# Design review: a minibinder against a VapC45 PIN-like domain

The binder covers a mostly helical surface of the VapC45 PIN-like domain-containing protein from Alphaproteobacteria, where nonpolar side chains lie among charged ones. All structures and binding outcomes here are computed predictions, and none has been measured.

Target sequence: MKVMVDNDLPPRLARVLHIIFEDEGDEIVALRDKFGRANLKDEEWIRELATEGRWAVLSADKRIAKQRPSRELFIGAGLVGFFFPPSLQKQALYRQAARVISLWPDIRDQVRLNANGCFEMPSKGRRFRQIGR

Starting binder, 87 residues: QKSIKERIETLKLYYKIAAALVEDAEEELKALREELKKDAKKMTKKEKKKIKKEIRELEEMLNQAEAVKVFAAALIEIMKKKKKKKQ

The two are predicted to dock like this:
């Protein structure tokens, strides 16, 4: 599974996840590390990931999923997105990392079962909610 | 190239991650075990099997997170002693 962590999440989160999950065949990269710069607009990186295919995205910016034009662009690109709830976005890196690690099997299942979609990560439990359905 | 101080800081990060995983797993296990006790008669056989599987998976993750927490703490102590000897 290939996962990109976008700019509104700490790049160190991507590095932590990659260290933990690379042995399982997963690849996790921060947007700034993948593209060599941090100042890409959402449309730019969405198109680039669509060209490569088979990417999932971790983000805290739910506007991508909630606003119809950006959601349609994201879904049309064949991306599966996982969006932090507000409570998790405000937490320290180690709390964010722990929550993502705990949910990793469920994230992998969503990526396997869905060709695209925008999903909100649960603050508690293991049930993902699809955004914009 | 990482210094001894940077290595200790990295180990502390992994200790905190493991401790948070333990906390979250214990909380979720408590909730699942309570659900199984309270609602067993209302559940189908398949629903019970699913909850028991989730409990086993969380128990395994809890054991692994506890091991990582203990190991990271031990390595931090070893690295602190190594830093002291270099002075």

Each trial mutates the best design so far and is compared with it. Mutated positions always belong to the binder.

## Trial 1: Y14M + L21N

On the binder's first helix, Y14 grazes target V16 and I19, while L21 rests against target A98, I101 and S102. Computed binding goes down, and the binder has no reliable placement. A polar asparagine probably suits that largely nonpolar patch poorly, though Y14M may contribute.

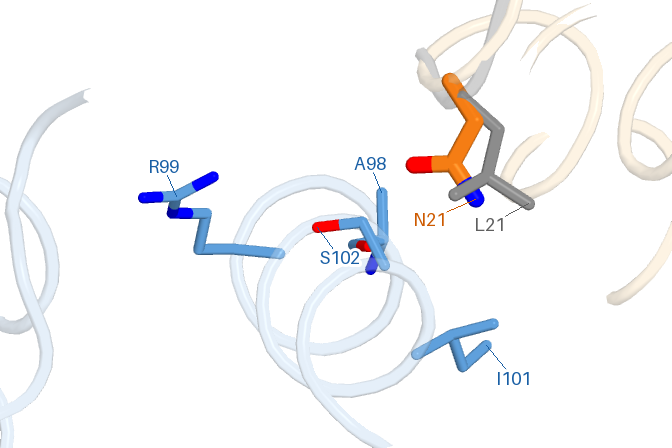
L21N beside target A98, I101 and S102, with the old side chain gray, the new one orange and target residues blue. The close-ups each come from a single predicted structure, whose polar contacts are dashed; the text counts only contacts that most of the models share.

## Trial 2: L13V + Y14F

L13 lies against target R12, L93 and Y94, and Y14 brushes V16 and I19. The pair sends computed binding down and leaves the pose uncertain. Valine's shorter reach or the missing tyrosine hydroxyl could be responsible.

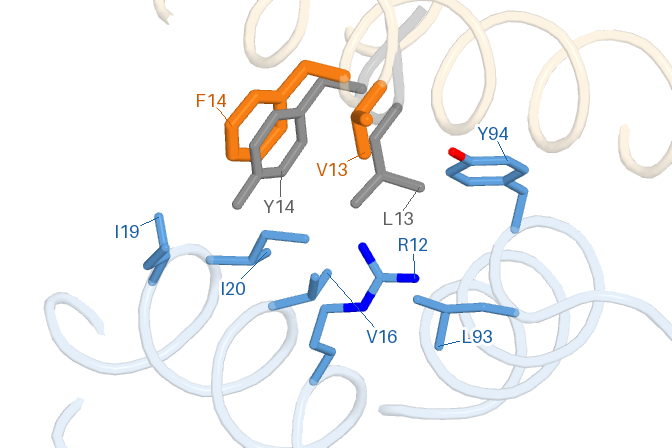
L13V + Y14F with target R12, V16, I19, L93 and Y94.

## Trial 3: Q64K

Q64, on the second helix, has no lasting contact with the target. Computed binding goes up sharply, and Q64K is carried forward. The lysine has no stable partner at this stage either, so contacts do not explain the gain.

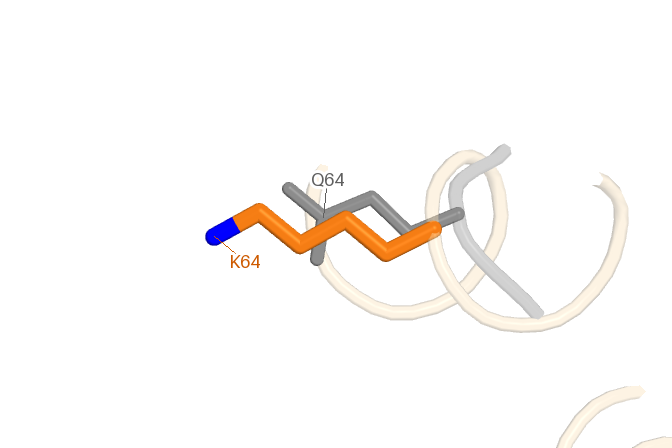
Q64K, with no target residue near enough to draw.

## Trial 4: K2L + I17A

K2, in the opening loop, has no regular target partner, while I17 on the first helix sits against target Y94, A97 and A98. Computed binding goes far down, with no dependable pose. Alanine probably leaves a gap where isoleucine fills the interface.

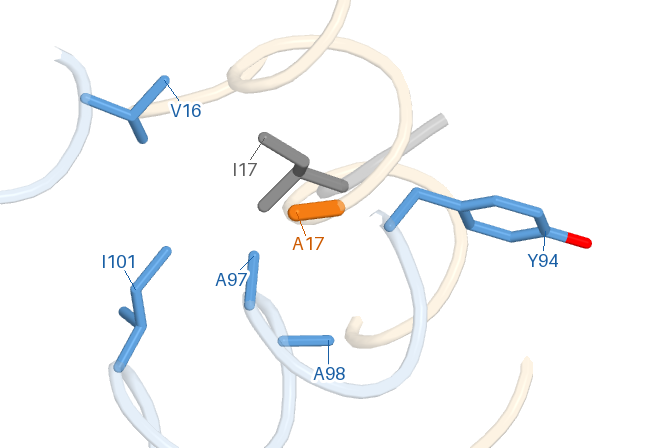
I17A facing target Y94, A97 and A98.

## Trial 5: A20V + K49A

A20 fits against target Y94 and R95; K49, on the second helix, makes no consistent contact. Computed binding drops steeply, and the binder's placement becomes unclear. A branched valine may be too bulky here, although losing the lysine could also matter.

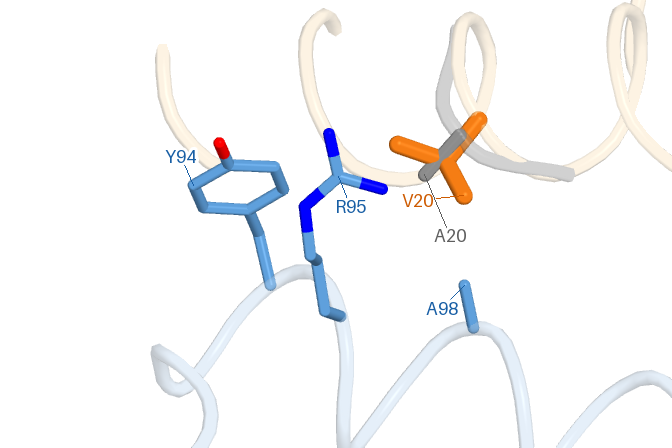
A20V near target Y94, R95 and A98.

## Trial 6: L13R + D24T

L13 touches target R12, L93 and Y94, and D24, further along the first helix, forms a salt bridge with target R95. Computed binding goes down heavily. No trustworthy pose emerges, but placing a positive charge near R12 while removing the partner of R95 is a plausible cause.

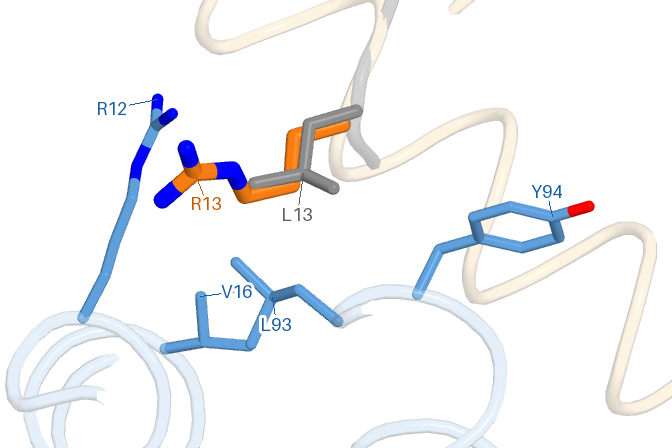
L13R laid onto the earlier design's pose, by target R12, L93 and Y94.

## Trial 7: I17V + M61L

I17 contacts target Y94, A97 and A98, and M61 on the second helix meets target S102. Conservative as both mutations are, computed binding goes far down and the pose is unresolved. Position 17 may need the methyl group that valine lacks, or leucine may fit position 61 badly.

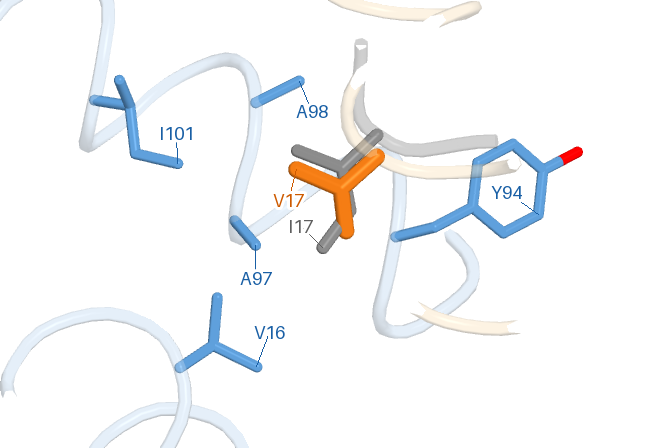
I17V against target Y94, A97 and A98.

## Trial 8: E57N + M61I

E57 has no steady partner, and M61, a turn away, leans on target S102. Computed binding goes up by a wide margin, and both mutations are kept.

N57 now meets target P105, while I61 holds on to S102. Elsewhere, binder E28 settles against target R126 and binder K53 bridges to target D109, although binder E54 comes near the like-charged D106. Removing an acid may ease the approach to this acidic stretch, and isoleucine may pack more firmly than flexible methionine. Their shares cannot be separated.

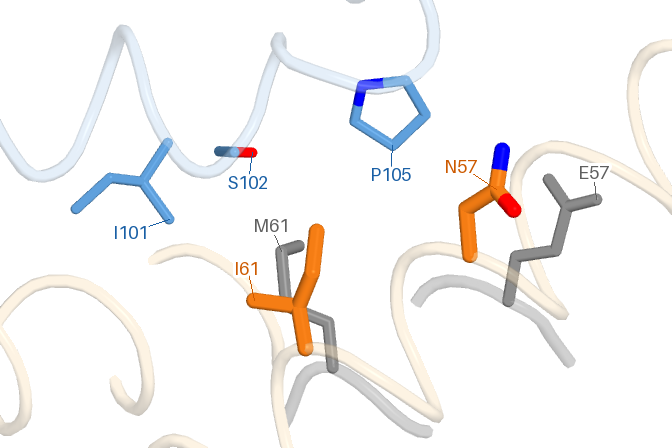
E57N + M61I with target I101, S102 and P105.

## Trial 9: K2L + I17A

This pair returns on the updated design, where K2 is still unengaged and I17 still covers target Y94, A97 and A98. Again computed binding goes far down, without a credible pose. The revised second helix apparently cannot make up the loss.

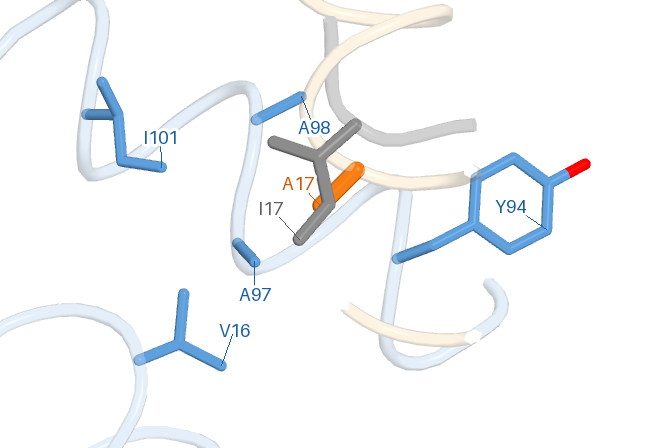
I17A beside target Y94, A97 and A98.

## Trial 10: Y14L

Y14 now presses on target V16. With leucine, computed binding goes down. L14 makes no lasting contact, suggesting that the aromatic ring supplies reach that a smaller hydrophobic side chain lacks.

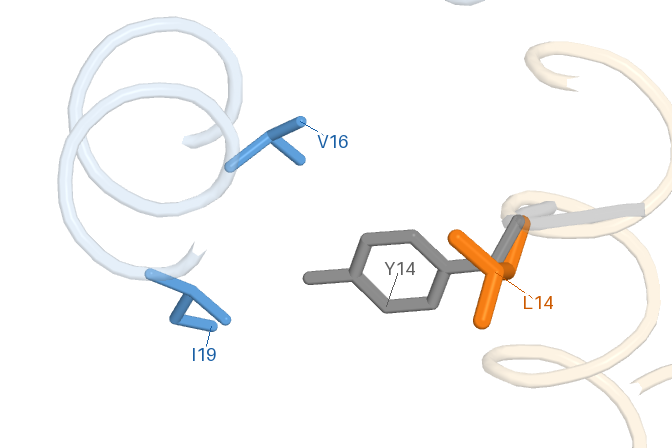
Y14L opposite target V16 and I19.

## Trial 11: R7T + K16G

On the first helix, R7 has no regular partner and K16 lies along target Y94. Computed binding stays about level, and neither mutation is kept. G16 only skims Y94, so the lysine's contact seems dispensable.

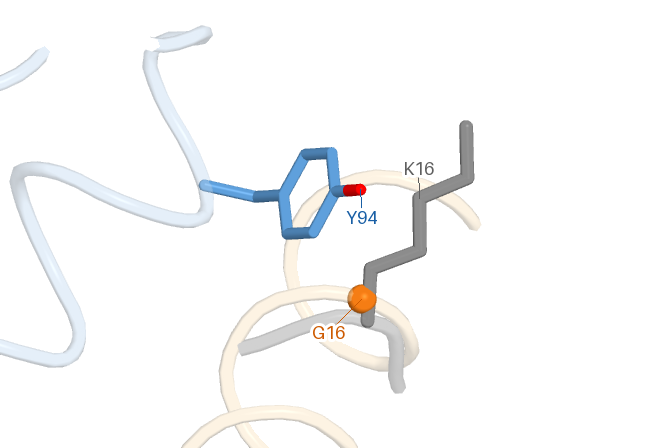
K16G next to target Y94.

## Trial 12: K16P + E28R

K16 touches target Y94, while E28 lies against target R126 and forms a salt bridge with it. Computed binding falls a long way, leaving no reliable pose. Proline may disrupt the helix where glycine is tolerated, and the new arginine probably repels R126.

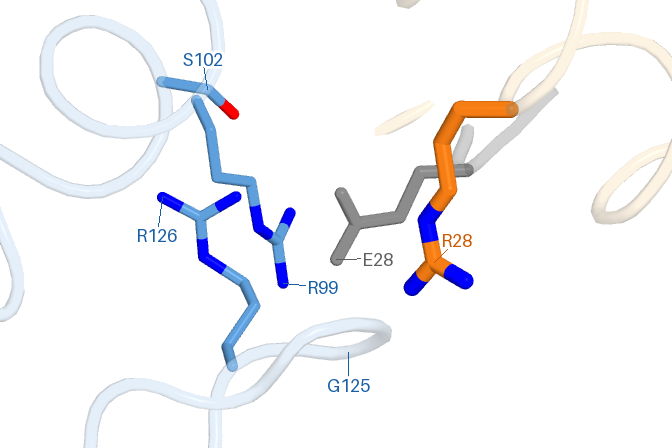
E28R near target R99, S102 and R126.

## Trial 13: L21V + E60R

L21 contacts target A98, I101 and S102; E60, on the second helix, has no stable contact. Computed binding goes up, making this the best design so far.

V21 retains A98 and I101, and R60 finds no partner. Binder Y14 gains target I19, and binder K50 reaches target R127. Binder E54 leaves D106 and bridges to R127, while binder L13 loses L93 and Y94. The smaller, still nonpolar valine may let the binder settle differently, but the charge reversal could also help from a distance.

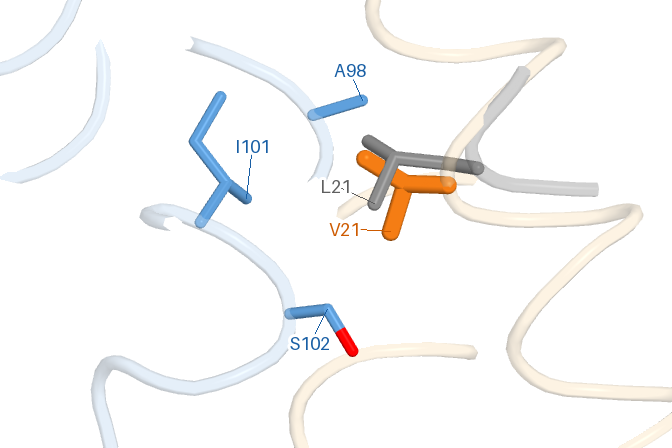
L21V with target A98, I101 and S102.

## Trial 14: I17A + E54L

I17 now spans target V16, Y94, A97 and A98. E54 touches target R126 and pairs with R127. Computed binding goes down. A17 retains only Y94 and L54 only R126, so lost nonpolar packing and the lost salt bridge are both likely costs.

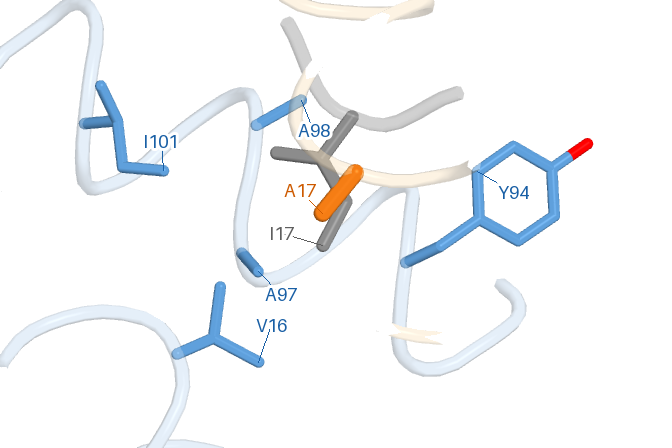
I17A among target V16, Y94, A97 and A98.

## Trial 15: K2L + I17A

K2 remains unengaged, and I17 sits on target V16, Y94, A97 and A98. Computed binding goes down steeply. L2 finds no partner and A17 reaches only Y94. Binder L13 picks up V16, L93 and Y94, but binder E28 and K50 lose their packing against target R126 and R127. The gap at position 17 is the likelier cause, though I17A is not tested alone.

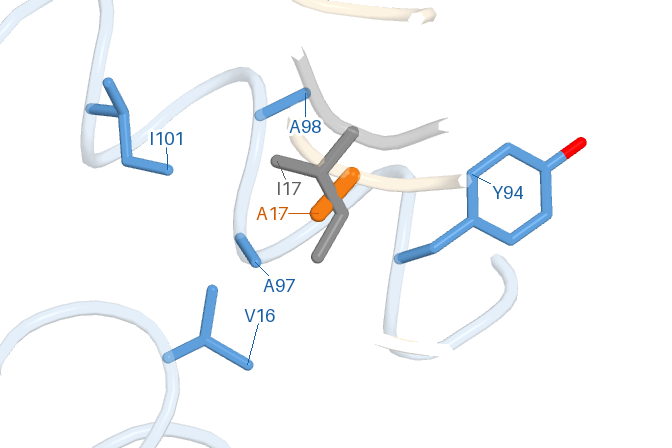
I17A and target V16, Y94, A97 and A98.

## Trial 16: L13I + K53V

L13 rests on target R12, and K53 bridges to target D109 near the positive R112. The result is a large drop in computed binding. I13 scarcely reaches R12 and V53 only grazes D109, suggesting that poorer packing, the missing charge pair or both are to blame.

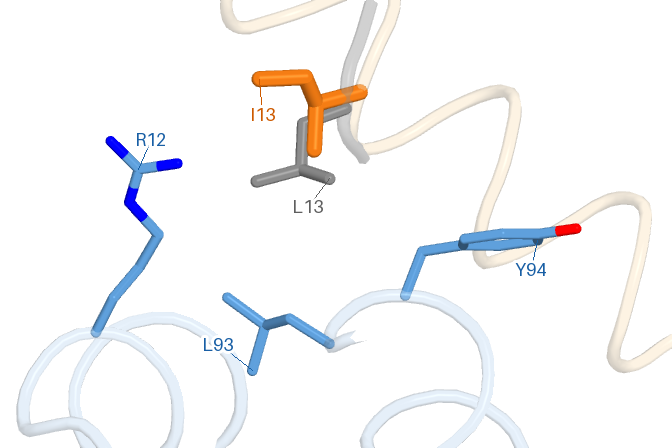
L13I by target R12, L93 and Y94.

## Trial 17: Q1H + K86D

Q1 and K86 lie at opposite ends of the binder's chain, neither in steady contact. Computed binding is essentially unchanged, and the pair is not kept. The replacements also find no partners, which probably explains the indifference.

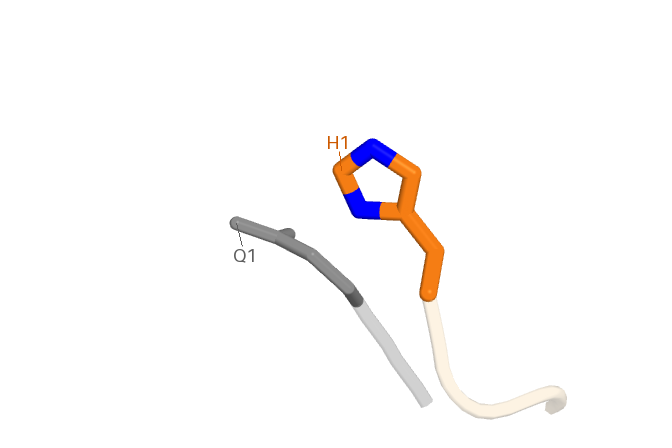
Q1H, with no target residue within drawing range.

## Trial 18: E54L + N57Q

E54 meets target R126 and bridges to R127. N57 lies against target P105 and D106 and hydrogen-bonds to D106 and D109. Here computed binding goes down. L54 keeps only R126 and Q57 only P105, and binder E28 and K50 lose packing on the two arginines. Leucine cannot form the salt bridge, and glutamine may carry its amide too far for the hydrogen bonds.

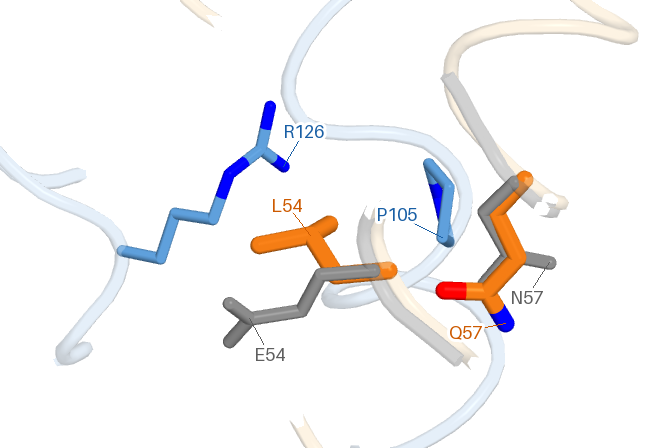
E54L + N57Q near target P105 and R126, with the old binder laid onto the new pose.

## Trial 19: Y14D + I17V

Y14 covers target V16 and I19, and I17 contacts target V16, Y94, A97 and A98. Computed binding moves down. D14 gains a salt bridge with target R15, but V17 loses A98 and binder E54 loses its bridge to R127. The new charge pair apparently cannot repay those losses and the missing ring.

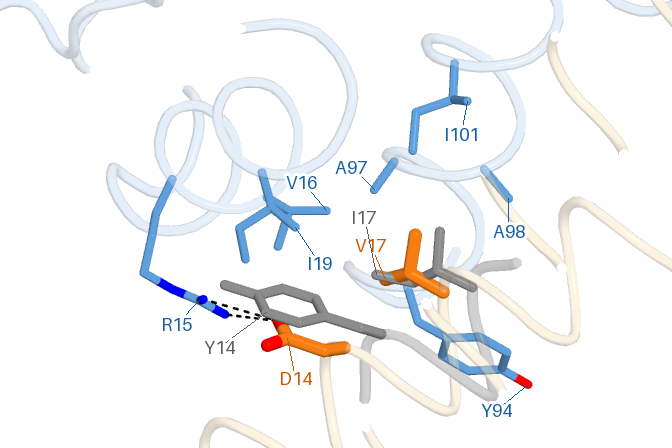
Y14D + I17V with target R15, V16, I19, Y94 and A98.

## The resulting design

The best design overall comes from trial 13 and carries L21V + E57N + E60R + M61I + Q64K. Its computed binding is far above that of the start, and its interface is predicted with confidence.

Final sequence: QKSIKERIETLKLYYKIAAAVVEDAEEELKALREELKKDAKKMTKKEKKKIKKEIRNLERILNKAEAVKVFAAALIEIMKKKKKKKQ

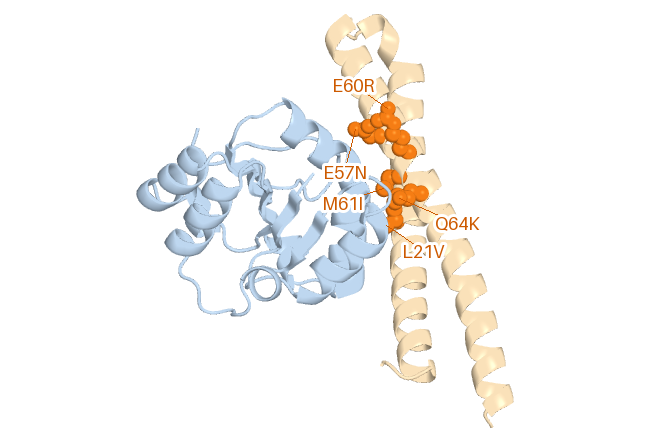
The final complex, with the target pale blue, the binder pale orange and side chains that differ from the start as orange spheres.

## What this target wants

On the first helix, the predictions favor closely fitted nonpolar side chains: I17 on target V16, Y94, A97 and A98, a small A20 against Y94, and V21 on A98 and I101. They also favor an aromatic Y14 over target V16 and I19, and leucine at position 13 against R12.

On the second helix, I61 rests on target F21, I101, S102 and P105, and the short amide of N57 hydrogen-bonds to D106 and D109. Complementary charges surround this core: binder D24, E28, K53 and E54 pair with target R95, R126, D109 and R127, respectively. K64, the only mutation to raise computed binding on its own, ends up bridging to target D23 and E24 and hydrogen-bonding to the backbone of I20.

The predictions disfavor shrinking positions 14 or 17, enlarging 20, making 21 polar, replacing L13, putting proline in the first helix and breaking the charge pairs. Most of these warnings rest on paired mutations, so individual blame is uncertain. Binder positions 1, 7, 16 and 86 each tolerate some change.